Scientist: A tryptophan on a helix marks this site on our target, N-(5'-phosphoribosyl)anthranilate isomerase from Bacillota.

The target sequence is: MRVKLCGLKRAGEVRLAAELGAWACGFVFHPPSPRHLSVREAASLSREAEGLVRVGVFARQEVEAILWIADRVGLDAVQLHRPWRPEEVTRLQRAGLQVIGLVRPGAVPGGDPWCQGPRPDLWLVEPEAGGMGGTGVARDWAALAARMVGTAFPRPMLLAGGLTPENVTAAAEALEPEGVDVSSGIEKAPGLKDPGRMRAFMERVAEIDAQRAGRAGGG

The starting minibinder, 91 residues long, is: MMDPESKEAVEVIKELLRIFGKVLPNLDDFVEIIESGEDDKLSDEEIVEVLENFYSFTDFMQKRHPEHSEKLEKIKKRAKKLIEYFKRRIQ

Structure prediction before any mutation:
């Protein structure tokens, strides 16, 4: 299962993500966020991220700004963390970038087609906060899965939204994502990662992968 | 109270925004800070960083939009003069 460790702000955090075998690291370009990086800061961190997919996270920028940032930083992928249009996906893909497109299942009751045209390379599935409470995480994930019966989840799915070392197993069992994305769940303060929680999250995902391999092999 | 160079920085950024619309959130923030009279809250280093990113983005857009090349070249020249001015002020 792919793991994206998102909101990294320090070279040591990026190096640890690579050491732990994460698939991707996320750089956030959103000034109101405690995880925000300037273009200069992100370019510097990008040089520490060899072996990782370097993902830029964009909440407000139009495609031209995203392309400029991607070029300056050396991004491999872009995450559209806002409403997006299929032509944006096409333009970004033609520039050689993988595209991760946000969907929020709780915001569109009854499920609709997630895309009527060019598809992102990955779908970031981020349920609305009200539906994914902390201590009720396993129940909330199962309830979301039940409401989505008969509607295909967009695949490949990168599951996000309040994931932690403590809840990722339940979330992965309920939704069976191709990957997971974590940000605040591995922090000791907003914008500051906790190395112990980073290790714990990666260890928990490795346990999930081992369990999936055991089931597929028949024991 | 806006000094002449800060006023020029706002005007040149606005010229780009008229061509392409909202492009970078920090350009909008910079314009708002200067126009509200809060330019005392920006160091010259911060102003240089904004203007250098603006120059780099304008250059990037010039290569992608030949129909605007002449306007964008004028914008780049104005931005370069401003960058030089504020760099001298840091020293």
């Amino acid at each position: 299962m792919r793991v994206k460790l998102c909101g990294l702000k320090r070279a040591g955090e990026v190096r640890l993500a690579a050491e732990l075998g994460a698939w991707a690291c996320g750089f956030v370009f959103h000034p109101p966020s405690p995880r925000h990086l300037s273009v200069r800061e992100a370019a510097s961190l990008s040089r520490e991220a060899e072996g990782l997919v370097r993902v830029g996270v964009f909440a407000r920028q139009e495609v031209e700004a995203i392309l400029w940032i991607a070029d300056r930083v050396g991004l491999d992928a872009v995450q559209l963390h806002r409403p997006w249009r299929p032509e944006e996906v096409t333009r970004l893909q033609r520039a050689g970038l993988q595209v991760i497109g946000l969907v929020r299942p709780g915001a569109v009751p009854g499920g609709d087609p997630w895309c009527q045209g060019p598809r992102p390379d990955l779908w970031l599935v981020e349920p609305e906060a009200g539906g994914m409470g902390g201590t009720g995480v396993a129940r909330d994930w199962a309830a979301l899965a039940a409401r989505m019966v008969g509607t295909a989840f967009p695949r490949p799915m990168l599951l996000a939204g309040g994931l932690t070392p403590e809840n990722v197993t339940a979330a992965a069992e309920a939704l069976e994502p191709e990957g997971v994305d974590v940000s605040s769940g591995i922090e000791k303060a907003p914008g500051l990662k906790d190395p112990g929680r980073m290790r714990a999250f990666m260890e928990r995902v490795a346990e999930i992968d081992a369990q999936r391999a055991g089931r597929a092999g028949g024991g | 109270m806006m000094d002449p160079e800060s006023k020029e920085a706002v005007e040149v950024i606005k010229e780009l925004l008229r061509i392409f619309g909202k492009v970078l959130p920090n350009l909008d923030d910079f314009v708002e800070i200067i126009e509200s009279g809060e330019d005392d809250k920006l160091s010259d280093e911060e102003i240089v960083e904004v203007l250098e990113n603006f120059y780099s983005f304008t250059d990037f857009m010039q290569k992608r939009h030949p129909e605007h090349s002449e306007k964008l070249e004028k914008i780049k020249k104005r931005a370069k003069k401003l960058i030089e001015y504020f760099k001298r002020r840091i020293q």

How do they meet?

Colleague: The structures and effects all come from computation rather than experiment. Binder Leu24, in a loop, joins Asn53, Ser56, Phe57 and Phe60 of helix 3 around target Trp68. Each mutant is built on the best design so far, the reference, and compared with it.

Scientist: What happens with proline in place of binder Leu24 and methionine in place of Ile75?

Colleague: Predicted affinity decreases. Pro24 keeps target Trp68 but loses Ala65, although binder Lys22 gains contact with target Glu62. Reduced packing may be responsible, but Met75, away from the interface, could contribute.

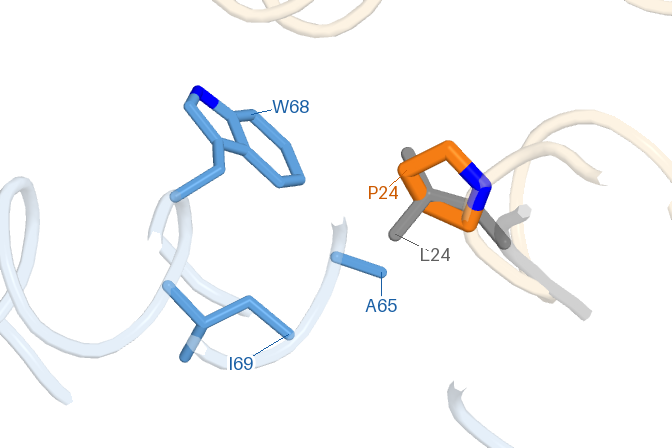
Proline (orange) in place of Leu24 (gray), with target Ala65, Trp68 and Ile69 (blue). Each close-up shows one of several predicted models, with close polar atoms joined by dashes; the text follows the consensus of the predictions, so the two can differ.

Scientist: And isoleucine in place of Val23, with glycine in place of Ser56?

Colleague: That mutant is predicted to bind far worse. Val23 only grazes target Ala65, whereas Ser56 hydrogen-bonds to target Trp68 and Arg72. With both replaced, the binder cannot be placed reliably.

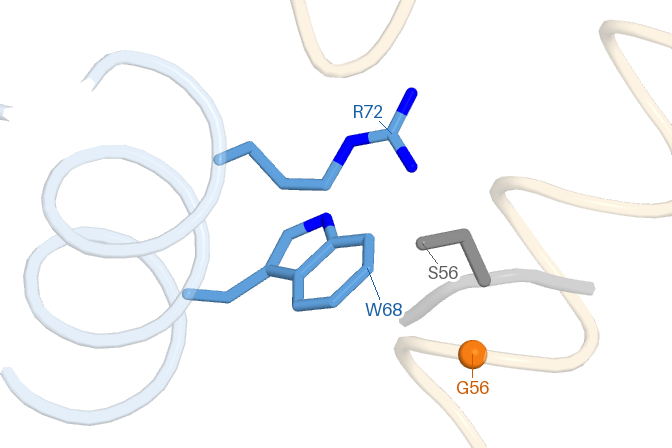
Glycine in place of Ser56, with target Trp68 and Arg72.

Scientist: What about glycine in place of Ser56 alone?

Colleague: Predicted affinity again decreases sharply, with no dependable placement, so this substitution suffices. Glycine removes the hydrogen-bonding hydroxyl and may also loosen helix 3.

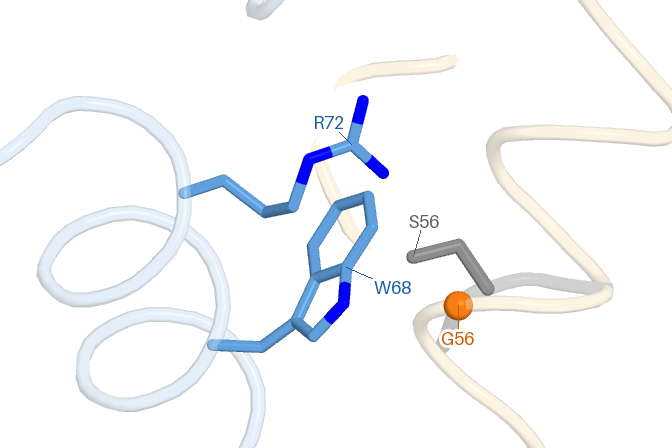
Glycine in place of Ser56, beside target Trp68 and Arg72.

Scientist: Glutamine in place of Glu49?

Colleague: It is expected to reduce affinity. Glu49, on helix 3, brushes target Ser38 and Arg40, and the mutant's position is uncertain. Losing a negative charge near that arginine may matter.

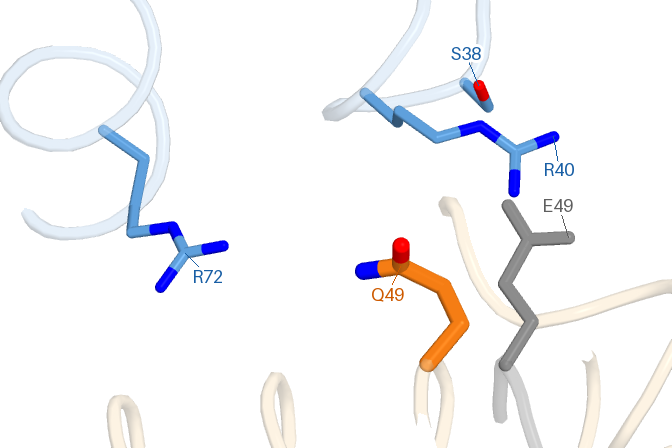
Glutamine in place of Glu49, with target Ser38, Arg40 and Arg72.

Scientist: How about proline in place of Lys22 and tyrosine in place of Leu24?

Colleague: Predicted affinity increases greatly, making this the reference. Tyr24 lies against target Ala65 and Trp68, like leucine, and position 22 still only skims target Glu62. Binder Val23 gains packing and a backbone hydrogen bond with Glu62, while Glu49 hydrogen-bonds to target Ser38. A stiffer loop and a broad ring may together seat the binder better.

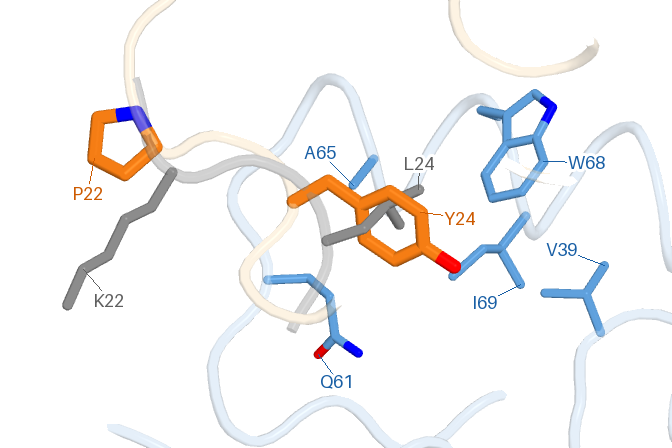
Tyrosine in place of Leu24 and proline in place of Lys22, with target Val39, Gln61, Ala65, Trp68 and Ile69.

Scientist: Valine in place of Tyr24, plus lysine in place of Phe57?

Colleague: This is a much poorer predicted binder, with no trustworthy arrangement. Both reference rings cover target Ala65 and Trp68, a nonpolar patch that a small valine and a charged lysine probably suit badly.

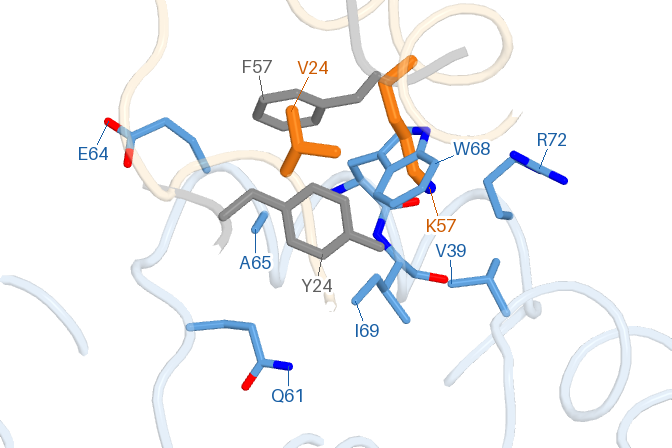
Lysine in place of Phe57 and valine in place of Tyr24, overlaid on the reference pose, with target residues including Ala65 and Trp68.

Scientist: And leucine in place of Tyr24, with tyrosine in place of Asp29?

Colleague: The pair is expected to reduce affinity greatly, and its placement is unresolved. It removes both the loop's ring and the charge that pairs Asp29, on helix 2, with target Arg60. Either loss could matter.

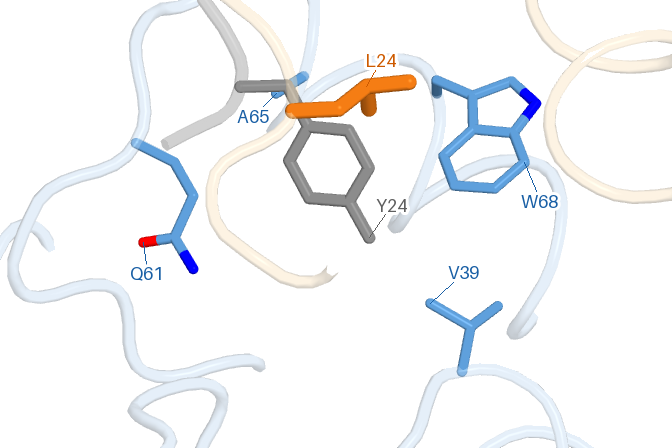
Leucine in place of Tyr24, with target Val39, Gln61, Ala65 and Trp68.

Scientist: What does phenylalanine in place of Leu16 do?

Colleague: It is expected to enhance affinity and joins the reference. Neither side chain, on helix 1, consistently touches the target, so contacts don't explain the gain.

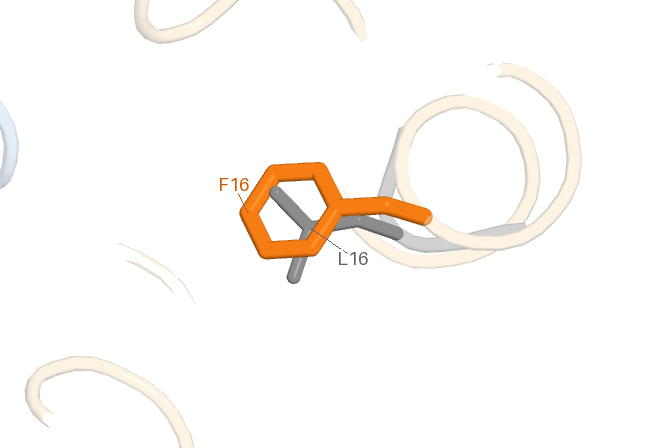
Phenylalanine in place of Leu16, with no target residue close enough to draw.

Scientist: Alanine in place of Ser56 and methionine in place of Phe60?

Colleague: Predicted affinity decreases steeply, and no clear binding mode emerges. Alanine lacks serine's hydroxyl, while flexible methionine replaces a ring resting on target Leu67 and Trp68. Their effects can't be separated.

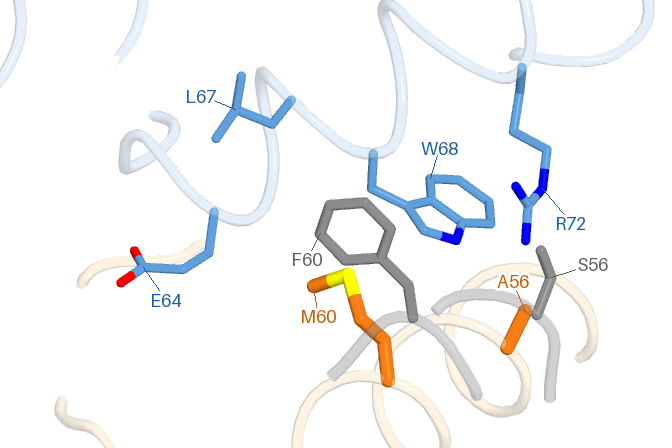
Methionine in place of Phe60 and alanine in place of Ser56, with target Glu64, Leu67, Trp68 and Arg72.

Scientist: What of arginine in place of Val23 and histidine in place of Met61?

Colleague: The mutant is predicted to bind much worse, and in a different pose. Arg23 trades valine's grip on target Glu62 for target Val53, Asp76 and Gln98, and His61 loses methionine's contact with target Glu64. The original site may prefer nonpolar residues at these positions.

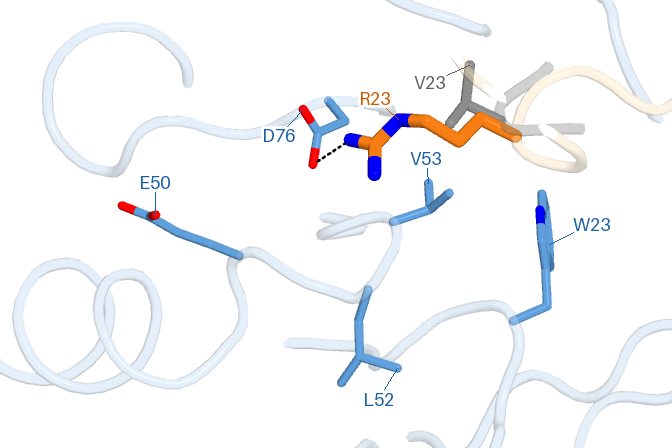
Arginine in place of Val23, with the old binder overlaid on the new pose near target Trp23, Glu50, Leu52, Val53 and Asp76.

Scientist: Alanine in place of Asn26?

Colleague: Predicted affinity is essentially unchanged, so the reference stays. Asn26, on helix 2, lightly touches target Pro31, Arg60 and Gln61. Alanine gives up those contacts, suggesting they contribute little.

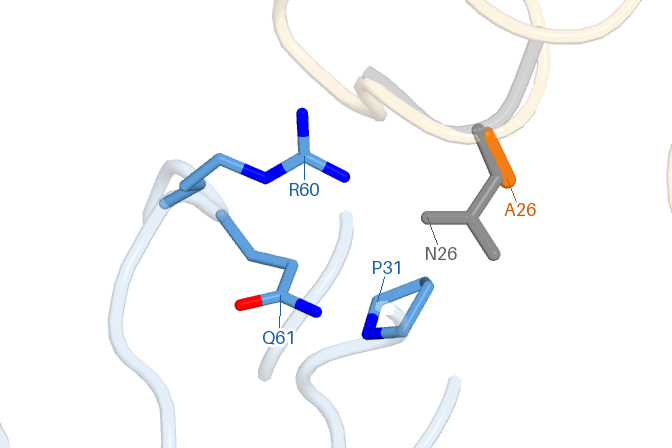
Alanine in place of Asn26, with target Pro31, Arg60 and Gln61.

Scientist: And glutamate in place of Asp29, with proline in place of Ser56?

Colleague: That is a far poorer predicted binder, whose position is uncertain. Proline lacks the hydroxyl and probably distorts helix 3, though the longer glutamate might also fit target Arg60 less well.

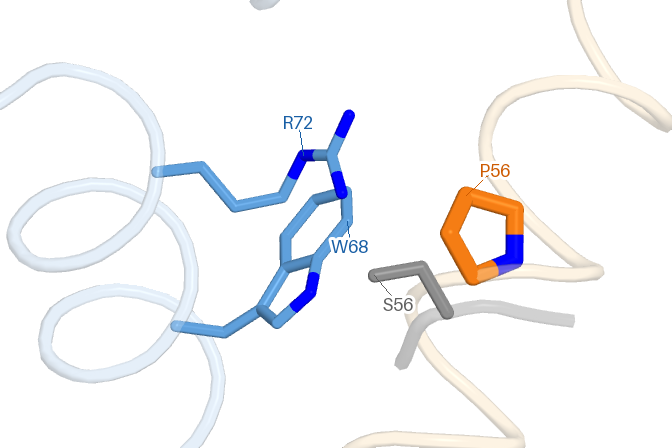
Proline in place of Ser56, with target Trp68 and Arg72.

Scientist: How does isoleucine in place of Tyr24 fare?

Colleague: It is expected to reduce affinity sharply. Ile24 still meets target Ala65 and Trp68, but the backbone bond to target Glu62 and the salt bridge to Arg60 disappear. Tyrosine apparently helps position its neighbours.

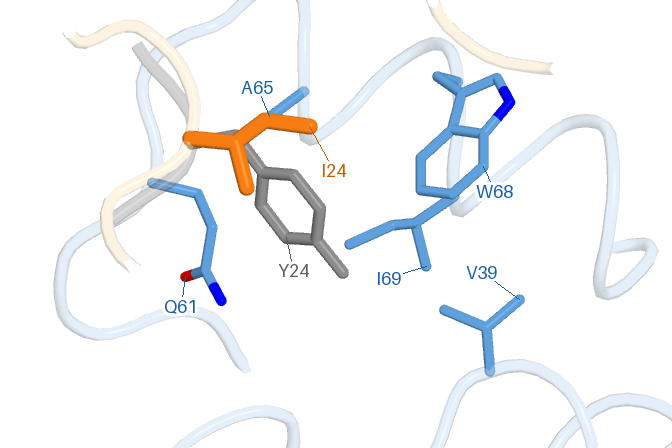
Isoleucine in place of Tyr24, with target Val39, Gln61, Ala65, Trp68 and Ile69.

Scientist: Alanine in place of Pro25 and serine in place of Asp29?

Colleague: Predicted affinity decreases greatly. Pro25 rests against target Arg60 and Gln61, and Asp29 pairs with that arginine. Neither replacement holds a contact, so helix 2 probably loses its anchor.

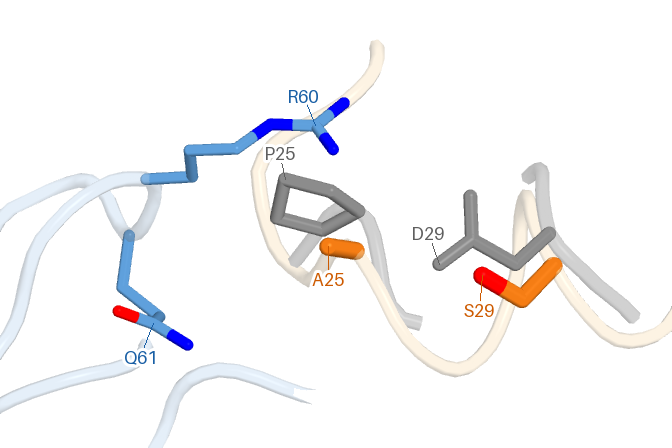
Alanine in place of Pro25 and serine in place of Asp29, with target Arg60 and Gln61.

Scientist: What about isoleucine in place of Val23 and leucine in place of Phe57?

Colleague: This mutant is predicted to bind better and becomes the reference. Ile23 keeps the backbone bond and packing with target Glu62, while Leu57 retains target Trp68 but drops Glu64 and Ala65. The contacts don't explain the gain, and neither substitution can take sole credit.

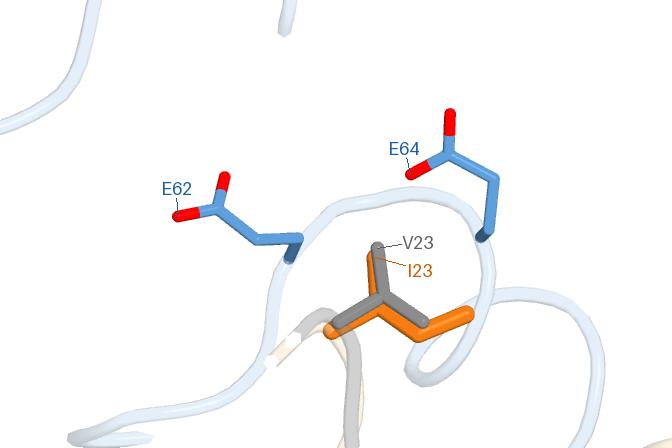
Isoleucine in place of Val23, with target Glu62 and Glu64.

Scientist: Glycine in place of Asp29 and tryptophan in place of Glu52?

Colleague: It is predicted to bind far worse, with no reliable placement. Asp29 forms a salt bridge with target Arg60, and Glu52, on helix 3, with target Arg40. Removing both charges plausibly explains the drop, though tryptophan's bulk may contribute.

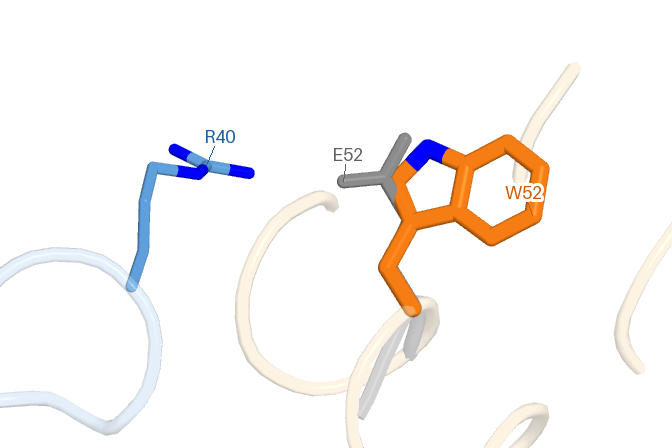
Tryptophan in place of Glu52, overlaid on the reference pose, with target Arg40.

Scientist: Which design is best overall?

Colleague: The one carrying Phe16, Pro22, Ile23, Tyr24 and Leu57, a far better predicted binder than the start, with a confidently modelled interface.

Its sequence is: MMDPESKEAVEVIKEFLRIFGPIYPNLDDFVEIIESGEDDKLSDEEIVEVLENFYSLTDFMQKRHPEHSEKLEKIKKRAKKLIEYFKRRIQ

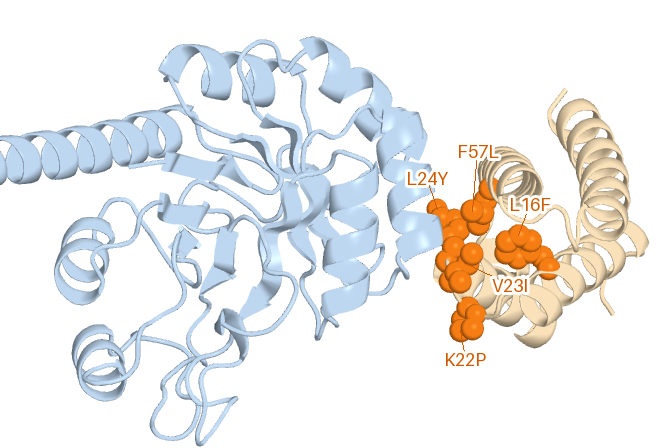
The final complex, with the target pale blue, the binder pale orange and substituted side chains as orange spheres.

Scientist: So what does this target want from a binder?

Colleague: The predictions favor surrounding target Trp68 with an aromatic Tyr24, nonpolar Leu57 and Phe60, and a small, hydrogen-bonding Ser56 that also reaches target Arg72. They favor a branched nonpolar residue at binder position 23, its backbone bonded to target Glu62, and Pro25 against target Arg60 and Gln61. Acidic side chains suit binder positions 29, 49 and 52, facing target Arg60, Ser38 and Arg40 respectively. They argue against replacing Ser56, making position 24 aliphatic or removing those acids, and, on evidence from paired substitutions only, against positive charges at 23 or 57.